A loop-borne tryptophan lay among the helices and strands of the site studied here, on a GAF domain-containing protein from Rhodococcus. The binder was a nanobody. All structures and outcomes below were computed, and remain plausible but untested predictions.

Target sequence: MPDSVPGHAGEMTHGEDPAHRNDDPALMLLGRTRALCEGCLDTVGVDGSAVAVFAGDTTRDLVYATDSTAESIDELQFTLGEGPCLAAYRSHRPELHADMADPAESARWPAFAPELVALGVRGIYAFPLGLWNGGRVGVLELYSDKPRTLDGAQYRAAEDCAAMLGPTVLEELDPTRYPSVWTDPALFPHGNVHVAAGMMAGQLRISPADAISRLRAMAFAEERRITALAEDIIAARVTFPPEEPRGERG

Starting nanobody: QVQLQESGGGLVQAGGSLRLSCAASGSISIVPVMGWYRQAPGKQRELVAHSTWDGSTNYADSVKGRFTISRDNAKNTVYLQMNSLKPEDTAVYYCNAFVLGQFAFRAEYWGQGTQVTVSS

Here is the predicted structure of the unmutated complex.
């Protein structure tokens, strides 16, 4: 993994020698995706952003977040299984919410909205990452720490960012060009949760969607991070009777 | 889980043509890369061509200008048109796909292979 995260487009340099920059987006894993995600902050005028990728309607993971708040917003939606990111992906339309403390905005996500506001986030905007052929990749997630309606120029800038990100993230997921993208454990931080869900689904003979929902409920009830619970399931420290208590190898 | 099914192999005289197909089925969501590899007796498996979901292609030098890869994302199917075939093209051709899937978010799959034999 690269040892730095771009702050803004073109800001990660080592003085006056551009030919020796260690953090050049062309040399970093998912470097162009990260640069576009960072560039959205200035061009849209928001406080942070993240990009998530979907595998079907129930499986998603974070590719990059510009800051810890953006990362927490994605983690919260992943943990709770609800929020504007999934809604935007499913509808293929942006979700624009100027103030999630407003009951009219928050009623759709009764678990997510209070937690989002507790993080200090008020505005949230999700733009689907589409492809020219109608395919779906994921979602660009934007946030503001103050109530904010995106004006027409900001909206178009976010759409432009999302339009560039869709093809770019899939291009950078090409393991024939970037072999470590397919093996690096830091990429797709919820990979083990998906493996654990598969093991639970096999042990309990339930659907993938039901398995992930149960994992979320367990993590919530035990006041644990879902990723830590997943590691325990993979290591067979947690099993699910009544059948064989061993999980399937993923 | 994902299954890859190849078709279109066979015996052909040098200078002839064949078209290979590979359809991916099962629990498929995003397939960033699909392609073809080949393995001749006594040799290592080698890349022939691959295509990304956006239509970008890459070819081994030995097949450039003679082989064309194409991809139908709606069907999760990849095709290899092989023209001007040479005896050196004789090999088992394998379909390969990288898949973002529900249980193994990053997974690589291989087909069973289809024999292509080019007689002189």
């Amino acid at each position: 993994m690269p040892d730095s995260v771009p702050g803004h487009a073109g800001e990660m340099t080592h003085g006056e020698d551009p030919a020796h920059r260690n953090d050049d987006p062309a040399l970093m894993l998912l470097g162009r995706t990260r640069a576009l995600c960072e560039g959205c902050l200035d061009t849209v005028g928001v406080d942070g952003s993240a990009v998530a990728v979907f595998a079907g309607d129930t499986t998603r993971d974070l590719v990059y977040a510009t800051d810890s708040t953006a990362e927490s917003i994605d983690e919260l939606q992943f943990t709770l299984g609800e929020g504007p990111c999934l809604a935007a992906y499913r509808s293929h339309r942006p979700e624009l919410h100027a103030d999630m403390a407003d009951p009219a905005e928050s009623a759709r996500w009764p678990a997510f909205a209070p937690e989002l506001v507790a993080l200090g986030v008020r505005g949230i905007y999700a733009f689907p990452l589409g492809l020219w052929n109608g395919g779906r990749v994921g979602v660009l997630e934007l946030y503001s720490d103050k109530p904010r309606t995106l004006d027409g120029a900001q909206y178009r800038a976010a759409e432009d960012c999302a339009a560039m990100l869709g093809p770019t993230v899939l291009e950078e997921l090409d393991p024939t060009r970037y072999p470590s993208v397919w093996t690096d454990p830091a990429l797709f931080p919820h990979g083990n949760v998906h493996v654990a869900a598969g093991m639970m689904a096999g042990q309990l003979r339930i659907s993938p969607a039901d398995a992930i929902s149960r994992l979320r409920a367990m993590a919530f009830a035990e006041e644990r991070r879902i990723t830590a619970l997943a590691e325990d399931i993979i290591a067979a420290r947690v099993t699910f009777p009544p059948e064989e208590p061993r999980g399937e190898r993923g | 889980q994902v299954q890859l099914q190849e078709s279109g192999g066979g015996l052909v005289q040098a200078g002839g043509s064949l078209r290979l197909s590979c359809a991916a089925s099962g629990s498929i969501s995003i397939v960033p890369v699909m392609g073809w590899y080949r393995q001749a007796p006594g040799k290592q498996r080698e890349l022939v061509a691959h295509s990304t979901w956006d239509g970008s292609t890459n070819y081994a030098d030995s097949v450039k200008g003679r082989f064309t890869i194409s991809r139908d994302n709606a069907k999760n199917t990849v095709y290899l048109q092989m023209n001007s075939l040479k005896p050196e093209d004789t090999a088992v051709y394998y379909c390969n796909a990288f898949v973002l899937g529900q249980f193994a978010f990053r997974a690589e799959y291989w087909g069973q292979g289809t024999q292509v034999t080019v007689s002189s």

Numbering runs sequentially along each chain, without an antibody scheme. Throughout, changed residues belong to the nanobody and their contact partners to the target. That tryptophan, Trp182, initially met the nanobody's CDR1 and CDR3 loops.

The first candidate changed two CDR2 residues: Thr52 to Asn and Trp53 to Tyr. The threonine had grazed Asp174, while the tryptophan lay against Leu131, Pro167 and Leu170. Computed binding went up, and the candidate became the current lead. Asn52 hydrogen-bonded to Asp174 and Arg177, and Tyr53 kept both leucine contacts while bonding to Asn133. Both side chains probably suited this mixture of oily and polar surface.

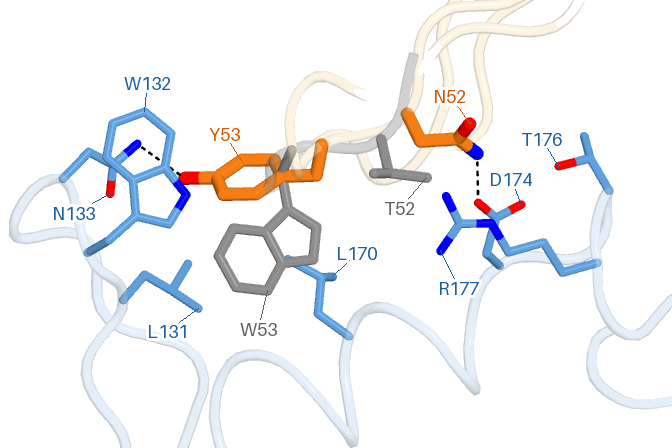
Trp53 to Tyr and Thr52 to Asn near Leu131, Asn133, Asp174 and Arg177, with old side chains gray, new ones orange and target residues blue. The close-ups each come from a single predicted structure, whose polar contacts are dashed; a bond that most other predictions lack is treated as absent in the text.

The next combined Ile30 to Trp, His50 to Leu, Tyr53 to Met and Leu100 to Phe. Ile30 had touched Val137 and Leu170, His50 had met Thr176, and Leu100 had rested on Trp182. Computed binding fell sharply, and no reliable complex emerged. The larger rings may have crowded the interface, while methionine could not reproduce the tyrosine's hydrogen bond.

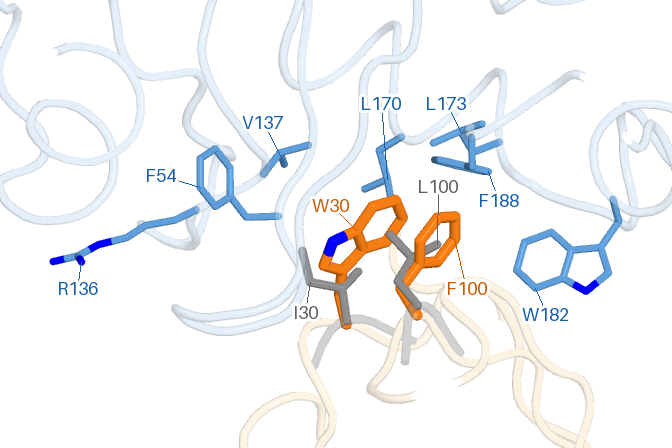
Ile30 to Trp and Leu100 to Phe near Val137, Leu170 and Trp182.

Another candidate carried Asn52 to Gln, Asp54 to Leu, Phe103 to Lys and Phe105 to Tyr. Asn52 and Asp54 had both engaged Arg177. In CDR3, Phe103 had covered Ala197, Gly198, Ala201 and Pro208, and Phe105 had lain across the strands around Val53 and Asp61, reaching Phe188. The set was expected to reduce affinity greatly and left the binding mode uncertain. Losing a salt bridge and bringing charge to a nonpolar patch were both plausible causes.

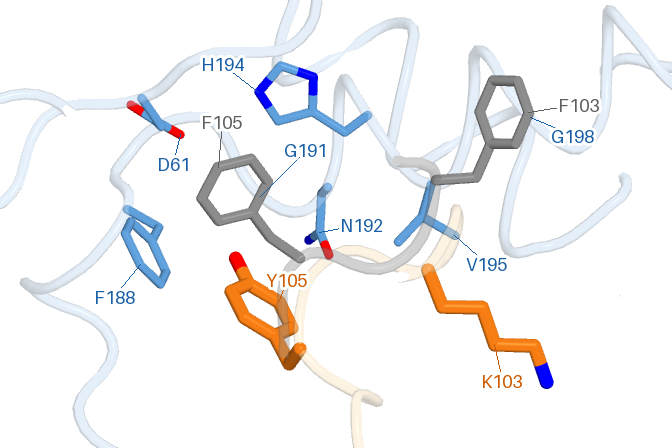
Phe105 to Tyr and Phe103 to Lys, overlaid on the earlier pose near Asp61, Phe188, His194 and Gly198.

Phe98 to Tyr, at a contact with Pro175 and Trp182, was then paired with Phe103 to Asn on the Pro208 patch. Computed binding went far down, without a dependable pose. A small amide was probably a poor cover for that nonpolar surface, although the pair was not separated.

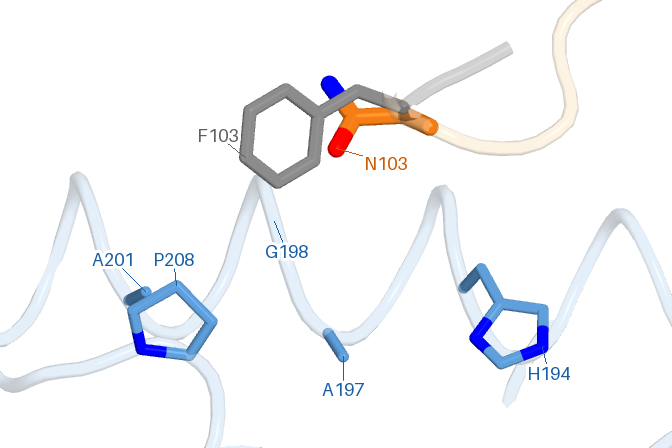
Phe103 to Asn near Ala197, Gly198, Ala201 and Pro208.

Tyr53 to Arg and Phe105 to Ile replaced the rings facing Leu131 and Leu170 and the strand surface, respectively. A large loss of affinity was predicted, and the nanobody found no clear placement. Arginine brought charge beside the leucines, and branched isoleucine may have covered the strands less well than a flat ring.

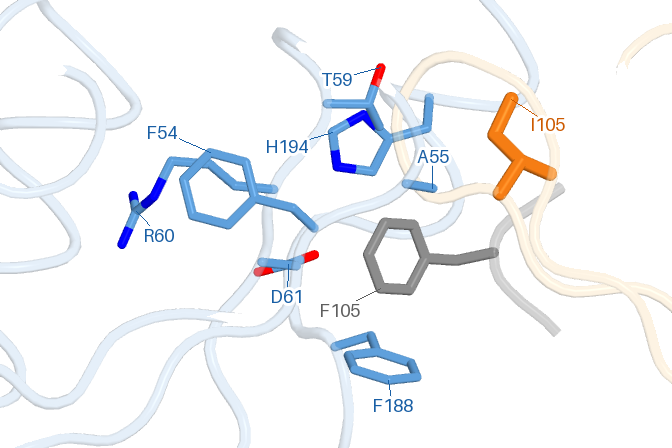
Phe105 to Ile, overlaid on the earlier pose near Ala55, Thr59, Asp61 and Phe188.

Phe105 to Gln came next, with Arg106 to Leu. Beside the phenylalanine's strand contacts, the arginine had lain against Trp182 and Phe188 and hydrogen-bonded to the backbone of Val181, Asp184 and Leu187. Computed binding went down. The nanobody adopted a different pose, with Gln105 touching only Ala55 and Leu106 moving to Ala197, Gly198 and Pro208. The original pair had apparently helped to fix CDR3 in place.

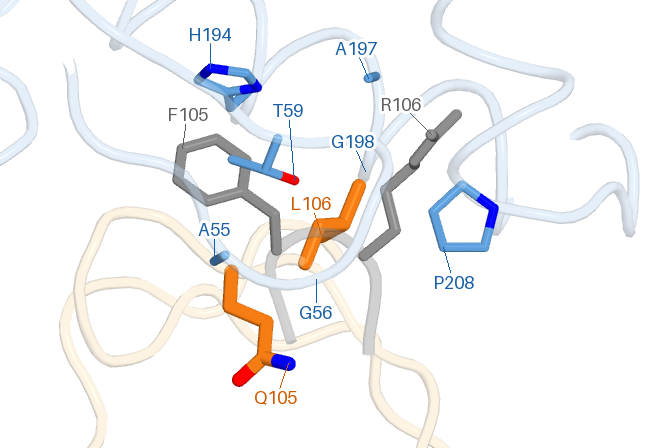
Arg106 to Leu and Phe105 to Gln near Ala55, Gly198 and Pro208, with the old binder overlaid on the new pose.

The following candidate made the changes Pro32 to Leu, Ser56 to Asn, Phe98 to Leu and Phe103 to Met. Pro32 had touched Leu170, Ser56 had bonded to Arg177, and the phenylalanines had faced Trp182 and Pro208, respectively. Computed binding was essentially unchanged, so the current lead stayed. Leu32 reached Leu173 and Trp182, while Asn56 lost the hydrogen bond. Leu98 and Met103 preserved much of the earlier packing, suggesting that neither position required a ring.

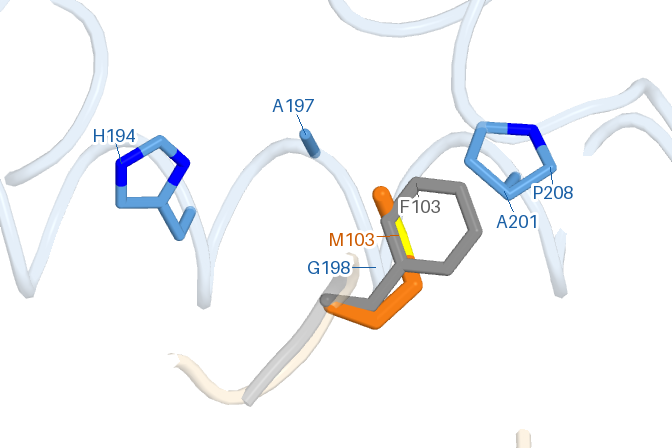
Phe103 to Met near Ala197, Gly198 and Pro208.

Ile30 to Asp, Tyr53 to Val, Gln102 to Ser and Phe103 to Thr were tried together. The first two positions had shared Leu170, and the other two had shared Pro208. These changes were expected to reduce affinity severely, and no trustworthy pose resulted. Much packing surface was removed at once, and aspartate placed a charge at a hydrophobic contact.

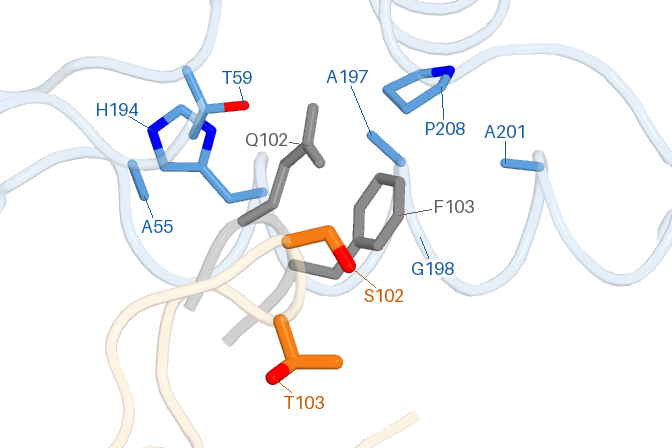
Phe103 to Thr and Gln102 to Ser, overlaid on the earlier pose near Thr59, Gly198 and Pro208.

Asn52 to Phe accompanied Val99 to Ala, Leu100 to Glu and Arg106 to His. Asn52 had bonded to Asp174 and Arg177, while the others bordered Trp182, Val99 only lightly. Computed binding dropped steeply, leaving the complex unresolved. Glutamate probably suited the tryptophan's face poorly, and histidine lacked arginine's reach toward the target backbone.

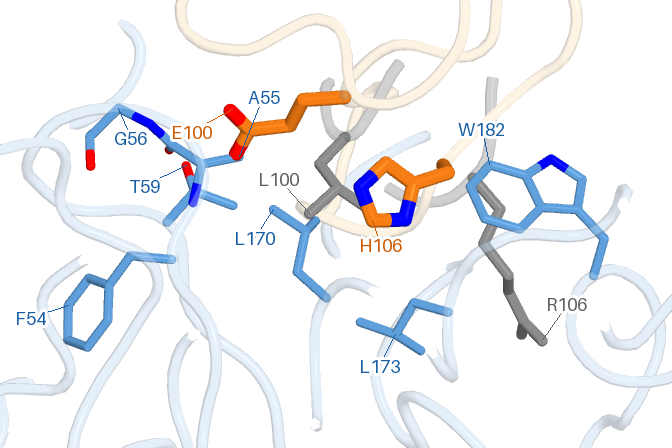
Arg106 to His and Leu100 to Glu, overlaid on the earlier pose near Ala55, Leu173 and Trp182.

Tyr53 to Lys and Phe105 to Leu altered the contacts with the two leucines and with the strands. The pair was expected to reduce affinity substantially, with no settled pose. Leucine kept the hydrophobic character at 105, so either ring shape mattered there or the charge at 53 was damaging enough alone.

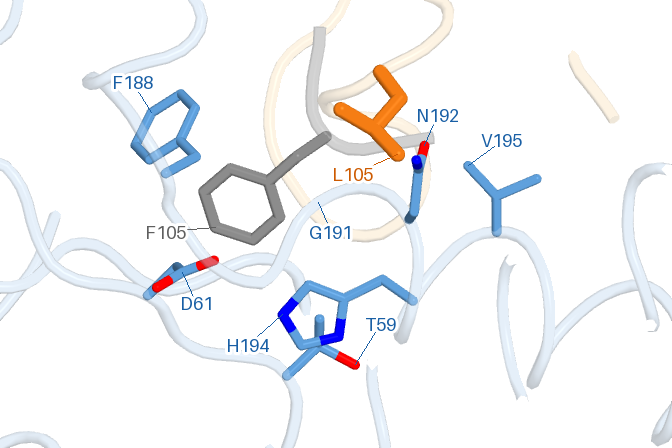
Phe105 to Leu, overlaid on the earlier pose near Thr59, Asp61, Phe188 and His194.

A further candidate introduced Ser29 to Arg, Asn52 to Thr, Ala104 to Gly and Phe105 to Pro. Ser29 had touched Ala55 and bonded to the Gly56 backbone, Asn52 and Phe105 held the contacts already described, and Ala104 had no steady partner. Computed binding went down heavily, and no credible arrangement was found. Threonine had been accommodated at the start, so suspicion fell more on the bulky arginine and on a CDR3 reshaped by glycine and proline.

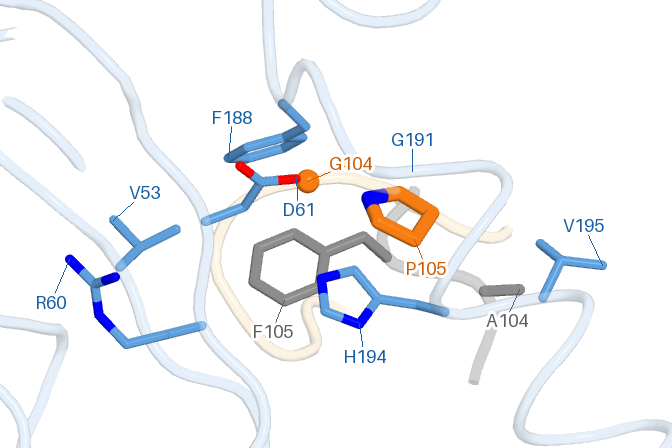
Phe105 to Pro and Ala104 to Gly, overlaid on the earlier pose near Val53, Asp61 and Phe188.

Phe98 to Tyr returned alongside Gly101 to Lys, Phe103 to Pro and Arg106 to Glu. Phe98 and Arg106 had flanked Trp182, Gly101 had brushed Ala55, and Phe103 had made a backbone hydrogen bond with Val195. The expected reduction in affinity was large, and the pose was indeterminate. Proline has no backbone hydrogen to donate, and glutamate could not replace arginine as a donor to backbone carbonyls.

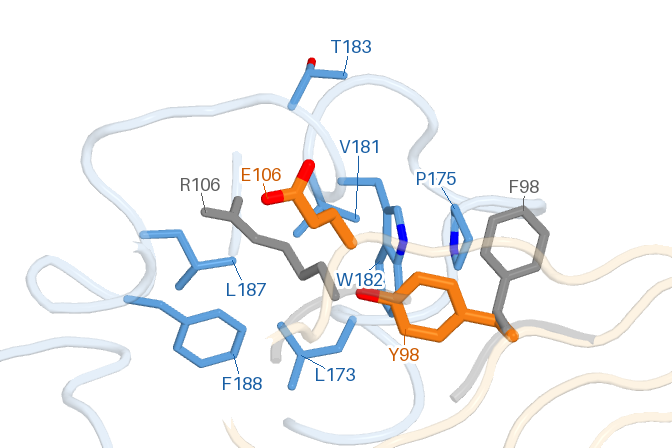
Arg106 to Glu and Phe98 to Tyr, overlaid on the earlier pose near Pro175, Val181, Trp182 and Leu187.

Pro32 to Ile was then combined with Phe98 to Tyr, at residues that had touched Leu170 and the Pro175 and Trp182 pair, respectively. This was expected to enhance affinity, and it became the current lead. Ile32 lay against Asp174, a contact that the nanobody's Val33 lost, while Tyr98 kept the old partners and added Thr176. Fuller coverage of this loop may have helped. The earlier losses involving Tyr98 therefore probably arose from its companion changes.

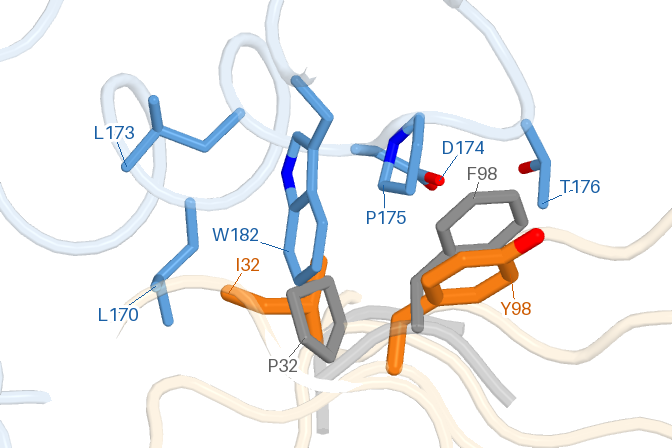
Phe98 to Tyr and Pro32 to Ile near Asp174, Pro175, Thr176 and Trp182.

On that background came Asp54 to Gln, Gly101 to Asn, Gln102 to Glu and Ala107 to Gly. Asp54 had touched Trp132 and formed a salt bridge with Arg177, but sat near the like-charged Glu171. Gln102 had bonded to Thr59 through backbone, while Gly101 and Ala107 made only glancing contacts. Computed binding rose, and all four changes were carried forward. Gln54 bonded to the Pro167 backbone, and Glu102 added a backbone bond with Ala55 and contact with Gly56. Relief of charge repulsion may have outweighed the lost salt bridge, though no change was tested alone.

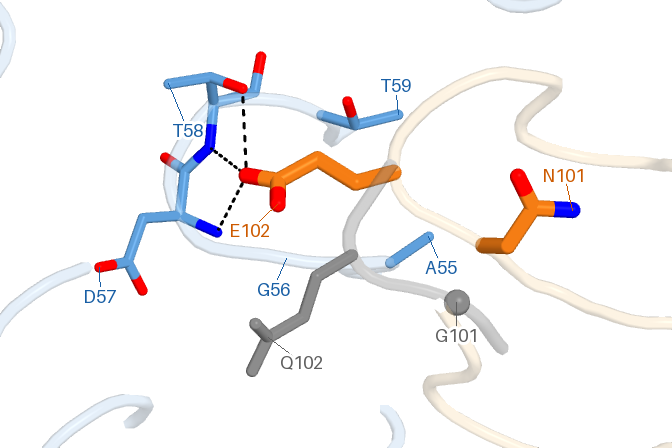
Gln102 to Glu and Gly101 to Asn near Ala55, Gly56 and Thr59.

Asn58 to Tyr, Leu100 to Val, Ala104 to Thr and Arg106 to Ile followed. Positions 58 and 104 had made little or no contact, whereas Leu100 and Arg106 both lay on Trp182. Computed binding went down markedly. Val100 touched Ala55 instead, and Glu102 lost its bond to that residue. Ile106 still met Trp182 and Phe188 but no longer bonded to Val181, suggesting that packing alone was insufficient there.

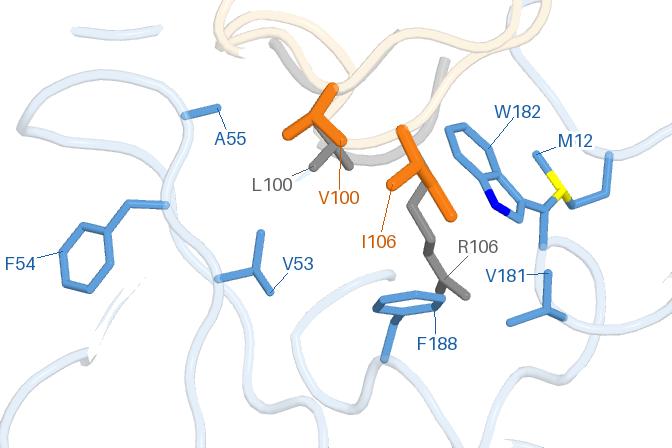
Arg106 to Ile and Leu100 to Val near Ala55, Val181, Trp182 and Phe188.

Another candidate joined Asn58 to Asp, Tyr98 to Asp, Val99 to Ala and Phe103 to Val. Asn58 had no steady partner, Tyr98 had touched Pro175 and Trp182, Val99 had skimmed Trp182, and Phe103 had covered Gly198 and Pro208. The combination was expected to enhance affinity and became the current lead. Asp98 retained only Pro175 and Val103 only Pro208, while Glu102 and Arg106 each lost a hydrogen bond. However, Leu100 gained Val53 and Phe105 gained Trp182. Smaller neighbours may have let these two settle closer, but the contacts did not fully explain the gain.

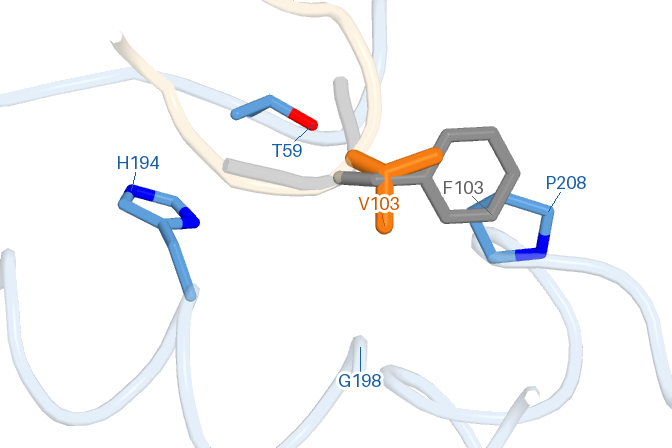
Phe103 to Val near Gly198 and Pro208.

That candidate was the best overall, with a confidently modelled interface and computed binding far above that of the starting nanobody.

Final nanobody: QVQLQESGGGLVQAGGSLRLSCAASGSISIVIVMGWYRQAPGKQRELVAHSNYQGSTDYADSVKGRFTISRDNAKNTVYLQMNSLKPEDTAVYYCNADALNEVAFRGEYWGQGTQVTVSS

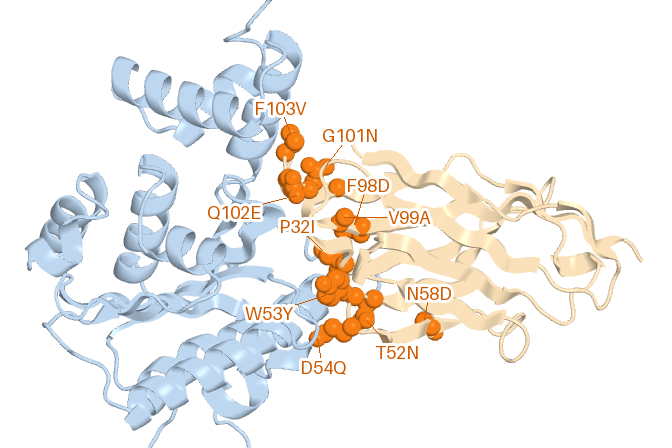
The final complex, with the target pale blue, the binder pale orange and side chains that differ from the start as orange spheres.

For this target, the predictions favored a CDR3 with Phe105 spread across the strands and Phe188, and Leu100 and Arg106 against Trp182. Every candidate that replaced one of these lost computed binding, although always alongside other changes. Around the target's Leu170, they favored aliphatic side chains at binder positions 30 and 32 and an aromatic ring, preferably tyrosine, at 53. Neutral amides at 52 and 54 accompanied gains, though Asn52's hydrogen bonds were not evident in the final interface. Position 98 accepted varied chemistry, and 103 needed no ring provided that it offered a nonpolar side chain such as valine or methionine to Pro208. The predictions argued against charge at 30, 53 or 100, polar residues at 103, and proline at 103 or 105.